How do you bind a surface where charged and greasy groups sit side by side? On this SnoaL-like protein from Nonomuraea, two arginines and an aspartate lie beside small nonpolar side chains and exposed backbone. A binder has to pair with the polar groups while covering the rest. Ours is a nanobody, numbered sequentially along its chain, and we follow it one step at a time. All structures and outcomes here are computed, so every statement about binding is a prediction from a modelled interface.

The target sequence is: MTTRDLFDRQLAAIAGQDLEALLAQYHDDATVVRFDRVARGPAEIRELFTAYLSAKPQVDEIVSLQVTDDVIFYNAVMTIGGNRVTTYGTLVVRDGRVWRQTAAALPVT

The starting nanobody is: QVQLVEYGGGSVQAGGYLRLSCVASGSTFNIYQMGWYRQAPGKERELVASIISDGSTKYADSVKGRFTISRDNAKNTVYLQMNSLKPEDTAVYYCAAVKLFNLFDFYWGQGTQVTVSS

The first step combines Asn30Asp in CDR1 with Phe101Leu in CDR3. Asn30 has no lasting contact, and Phe101 only grazes the target's Phe35, Ala105 and Leu106. Predicted affinity increases, and both substitutions are kept. Leu101 settles against Phe35 and Leu106 and forms a backbone hydrogen bond with Ala105, while Asp30 stays unengaged. Leucine may simply fit better, though we cannot divide the credit.

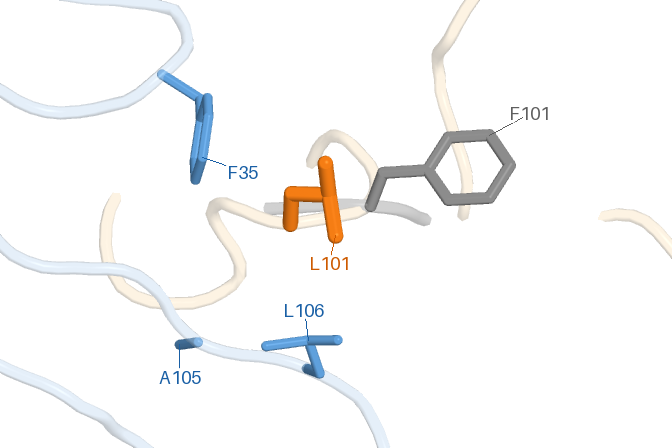
Phe101Leu beside target Phe35, Ala105 and Leu106, with the old side chain gray, the new one orange and target residues blue. These views use one predicted model apiece and draw its polar contacts as dashes; the discussion ignores those that don't recur across predictions.

Next comes Gln33Trp in CDR1, replacing a hydrogen-bond partner of the target's Asn83. It ranks far lower than the best design so far. No reliable pose emerges, so we can only suspect that the indole is too bulky.

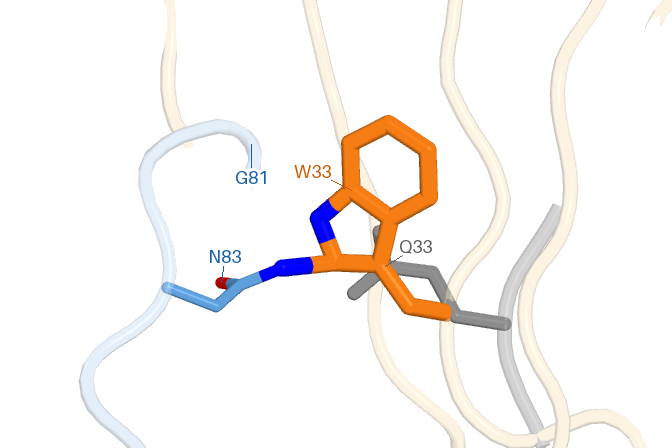
Gln33Trp with target Gly81 and Asn83.

In CDR3, Asp105 forms a salt bridge with the target's Arg34 and lies against Arg37. We try Asp105Arg. Predicted affinity decreases sharply, and the complex cannot be modelled with confidence. A positive charge facing two arginines is the likely trouble.

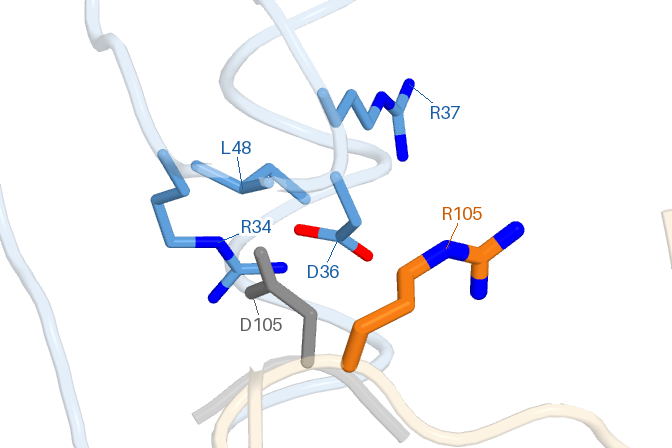
Asp105Arg with target Arg34, Asp36, Arg37 and Leu48.

Gln33Tyr returns to the glutamine that bonds to the target's Asn83. The calculation disfavors it. Tyrosine rests against Asn83 without the hydrogen bond, and binder Leu101 loses its backbone bond. Together with tryptophan, this suggests that a slim polar side chain suits the position better than a ring.

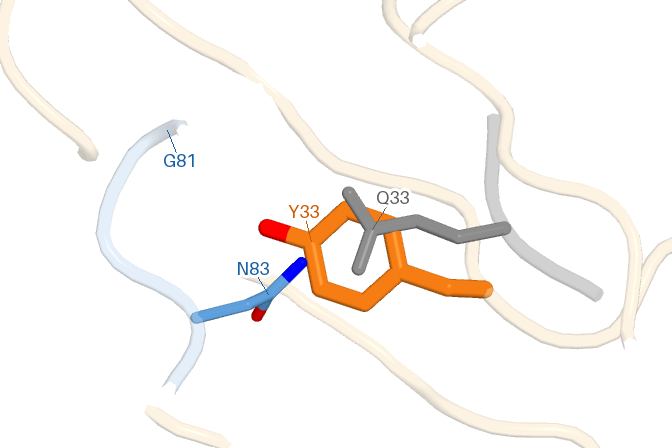
Gln33Tyr with target Gly81 and Asn83.

Over in CDR2, Lys58Leu replaces a lysine that hydrogen-bonds to the backbone of target Gly82. The predicted effect is negative. Leucine finds no steady partner, and binder Trp108 lets go of target Ala51. Presumably the backbone carbonyl needs a donor, which leucine's side chain lacks.

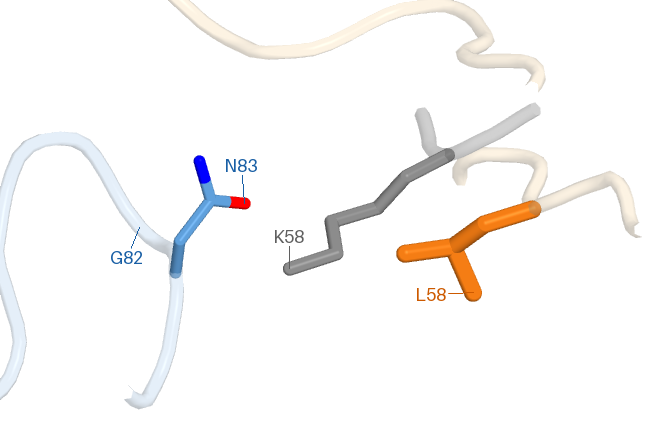
Lys58Leu with target Gly82 and Asn83.

Now take Lys99Asn with Tyr107Glu, both in CDR3. Lys99 touches the target's Asp36, while Tyr107 hydrogen-bonds to Asp36 and leans on Arg37. The modelled interface deteriorates badly. Asn99 does bond to Asp36, and Glu107 pairs with Arg37, but binder contacts with target Pro107 and Phe35 disappear. Removing a positive charge and adding a negative one near Asp36 may be costly.

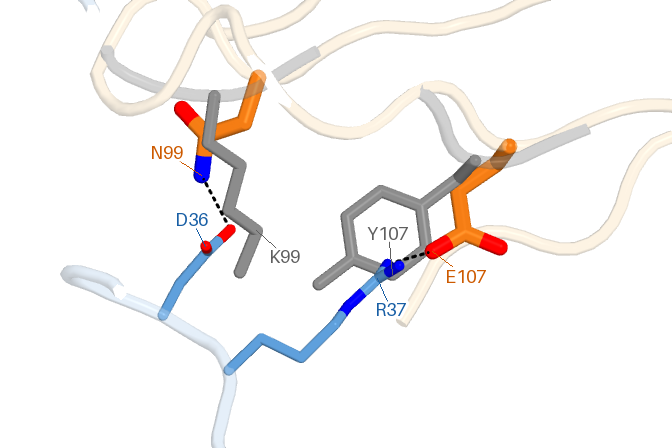
Tyr107Glu and Lys99Asn with target Asp36 and Arg37.

Tyr107Asn changes only the tyrosine spanning target Asp36 and Arg37. This design ranks lower. Asparagine holds neither residue, and binder Leu101 loses part of its grip. Tyrosine probably supplies both the reach to bond with the aspartate and a flat face for the arginine.

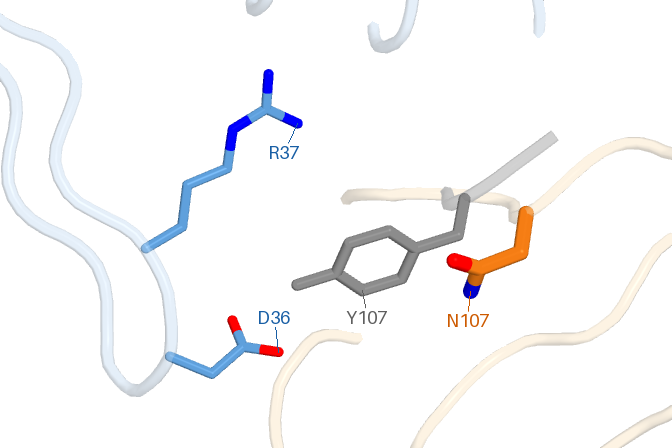
Tyr107Asn with target Asp36 and Arg37.

Phe104Asp alters a CDR3 ring that touches the target's Arg34, Tyr52, Ile80, Thr87 and Ala103 through Ala105. Predicted affinity increases, making this the best design so far. Aspartate retains contact with Arg34, Tyr52 and Ala105 and adds a salt bridge to Arg34. Nearby, binder Asp105 gains a bridge to Arg37, and Asn102 bonds to the backbone of target Phe35. Pairing these charges apparently outweighs the lost nonpolar contact.

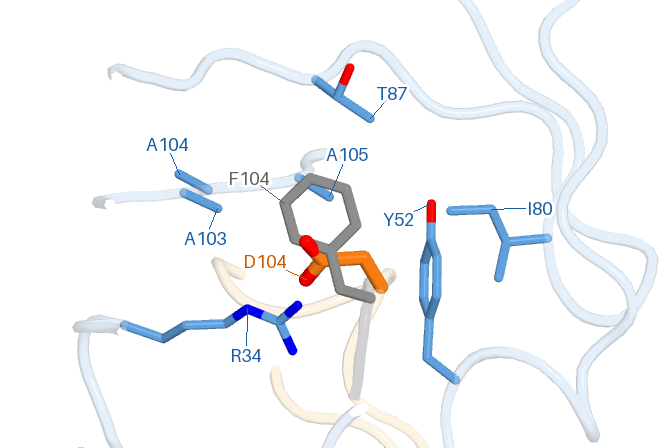
Phe104Asp with target Arg34, Tyr52, Ile80, Thr87 and Ala103 through Ala105.

Leu101Ile swaps in an isomer where leucine touches target Phe35 and Leu106 and bonds to the Ala105 backbone. It is strongly disfavored by the calculation. Isoleucine keeps only Phe35, and neighboring Asn102 also loses its backbone bond to Ala105. Branching at the beta carbon may disturb this stretch of the loop.

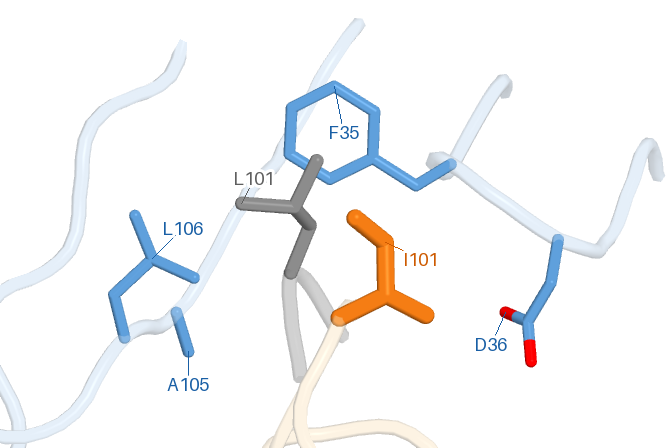
Leu101Ile with target Phe35, Asp36, Ala105 and Leu106.

Asp105Glu adds one methylene to the acid that now bridges target Arg34 and Arg37. The predicted effect is strongly negative. Both salt bridges survive, but binder residues 101 and 102 lose their backbone bonds to target Ala105. The longer side chain may keep its partners by displacing the loop, so length seems to matter along with charge.

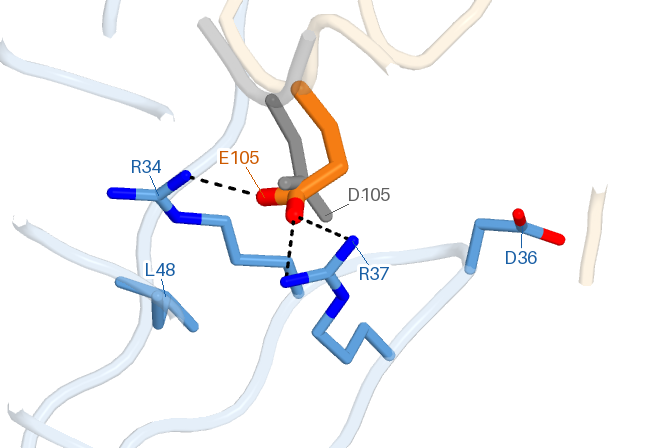
Asp105Glu with target Arg34, Asp36, Arg37 and Leu48.

With Leu103Met, we turn to a CDR3 residue that covers target Val85, Ala105, Leu106 and Pro107 and shares a backbone bond with Ala105. The modelled interface improves, and we carry methionine forward. It preserves all those contacts and also reaches Asn83, plausibly because its unbranched, flexible chain follows the surface farther.

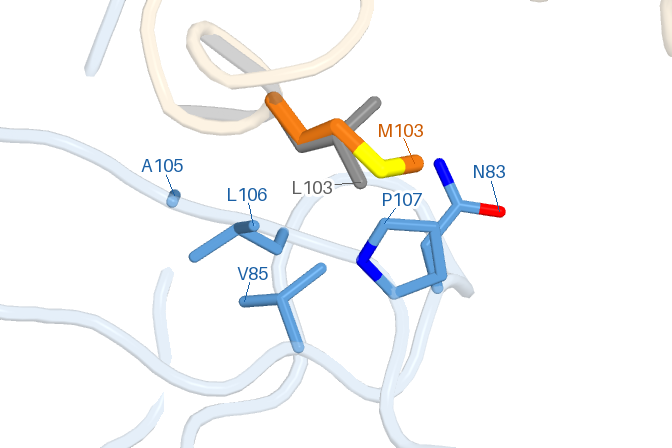
Leu103Met with target Asn83, Val85, Ala105, Leu106 and Pro107.

Asn102Ser and Met103Tyr come together. Asn102 touches and hydrogen-bonds to target Phe35 and Asp36, and Met103 covers the patch just described. The pair ranks far lower. Serine keeps only its backbone bond to Ala105, tyrosine loses Leu106, and binder Asp105 sits near the like-charged Asp36. Either a short serine or a stiff ring could be responsible.

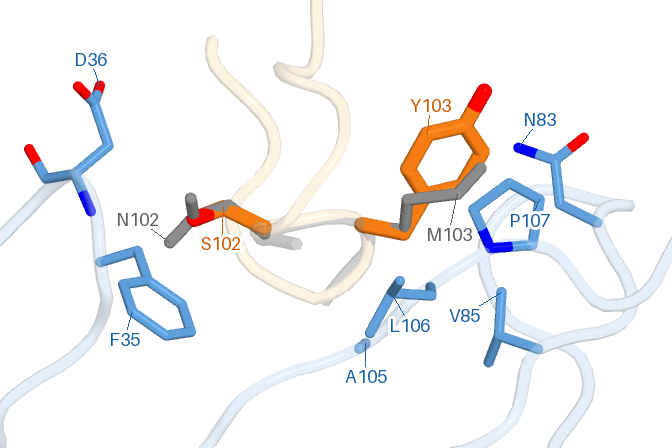
Met103Tyr and Asn102Ser with target Phe35, Asp36, Asn83, Val85 and Ala105 through Pro107.

Another step joins Tyr32Pro in CDR1 with Asp104Ser. Tyr32 rests on target Pro107, and Asp104 pairs with Arg34. Predicted affinity decreases steeply, with no trustworthy pose to inspect. Serine cannot form the salt bridge, and proline may distort CDR1, but we cannot separate their effects.

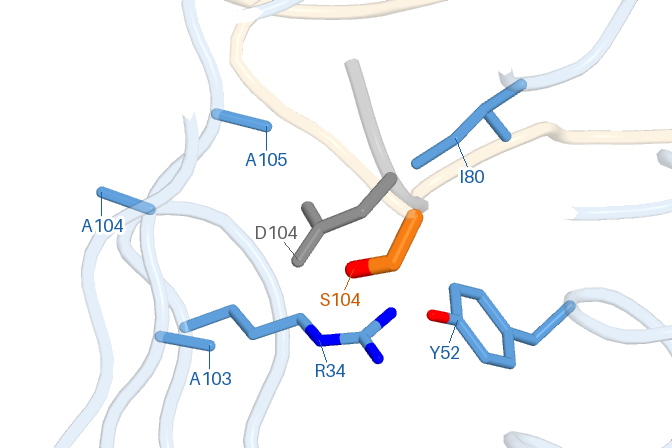
Asp104Ser, laid onto the earlier design's pose, with target Arg34, Tyr52, Ile80 and Ala103 through Ala105.

Asn102Arg revisits the asparagine that bonds to target Phe35 and Asp36. The calculation disfavors it heavily. Arginine gains a salt bridge to Asp36 but gives up the hydrogen bond to the Phe35 backbone, and binder Leu101 and Tyr32 lose contacts too. As with serine, the inference is that asparagine's size and bonding pattern are hard to replace.

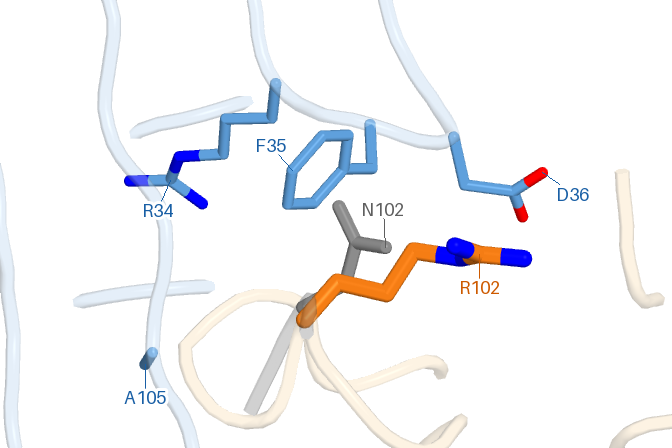
Asn102Arg with target Arg34, Phe35, Asp36 and Ala105.

Leu101Val shortens the residue lying against target Phe35, Ala105 and Leu106. The modelled interface deteriorates greatly. Valine only brushes these residues, and the backbone bond is gone. With isoleucine also beta-branched and phenylalanine making little contact, leucine's particular shape seems to count for more than hydrophobicity alone.

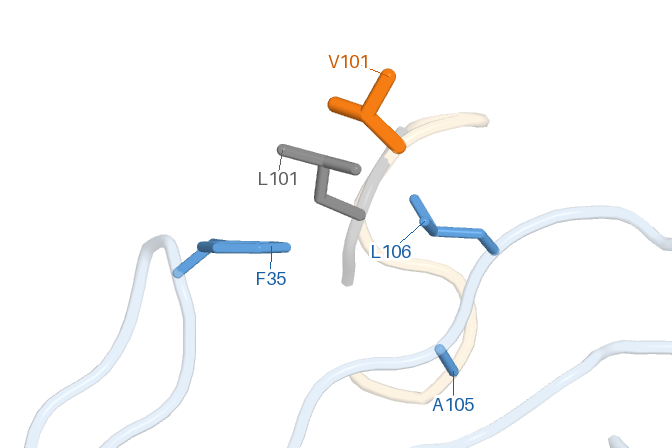
Leu101Val with target Phe35, Ala105 and Leu106.

Consider Lys99Gly with Phe106Leu in CDR3. Lys99 forms a salt bridge with target Asp36, while Phe106 covers Ala55, Ile80 and Gly81. The predicted effect is large and negative, and the binder has no dependable placement. The lost charge, a floppier loop or the missing ring could each contribute.

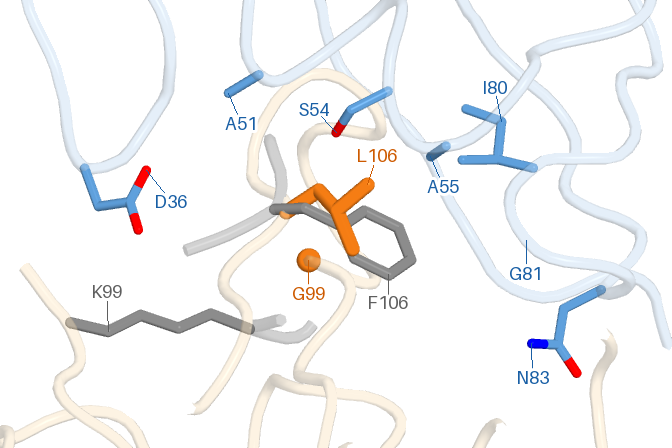
Phe106Leu and Lys99Gly with target Asp36, Ala51, Ser54, Ala55, Ile80, Gly81 and Asn83.

The best design overall therefore carries Asn30Asp, Phe101Leu, Leu103Met and Phe104Asp. It ranks far higher than the start, and its interface is predicted with confidence.

Its sequence is: QVQLVEYGGGSVQAGGYLRLSCVASGSTFDIYQMGWYRQAPGKERELVASIISDGSTKYADSVKGRFTISRDNAKNTVYLQMNSLKPEDTAVYYCAAVKLLNMDDFYWGQGTQVTVSS

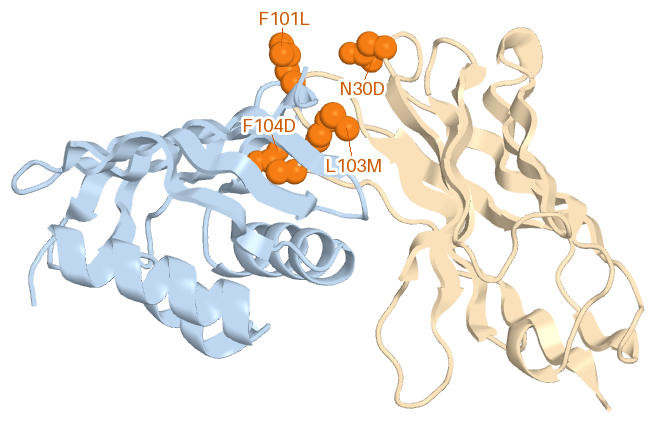
The final complex, with the target pale blue, the binder pale orange and side chains that differ from the start as orange spheres.

So what does this target want? The predictions favor a CDR3 that pairs its backbone with target Ala105 through binder positions 101 to 103. They favor leucine at 101, asparagine at 102 and flexible, nonpolar methionine at 103, followed by aspartates at 104 and 105 facing the target's Arg34 and Arg37.

Around that core, they favor keeping glutamine at 33, a donor such as lysine at 58, and tyrosine at 107. The binder's Tyr32, Lys99 and Phe106 also make contacts, though they were changed only in pairs. Asp30 has no demonstrated benefit and ends up near the target's like-charged Asp36.

The predictions argue against rings at 33, beta-branching at 101, arginine at 102, and a longer or positive side chain at 105. Above all, they favor charge pairing that leaves the loop's backbone hydrogen bonds intact.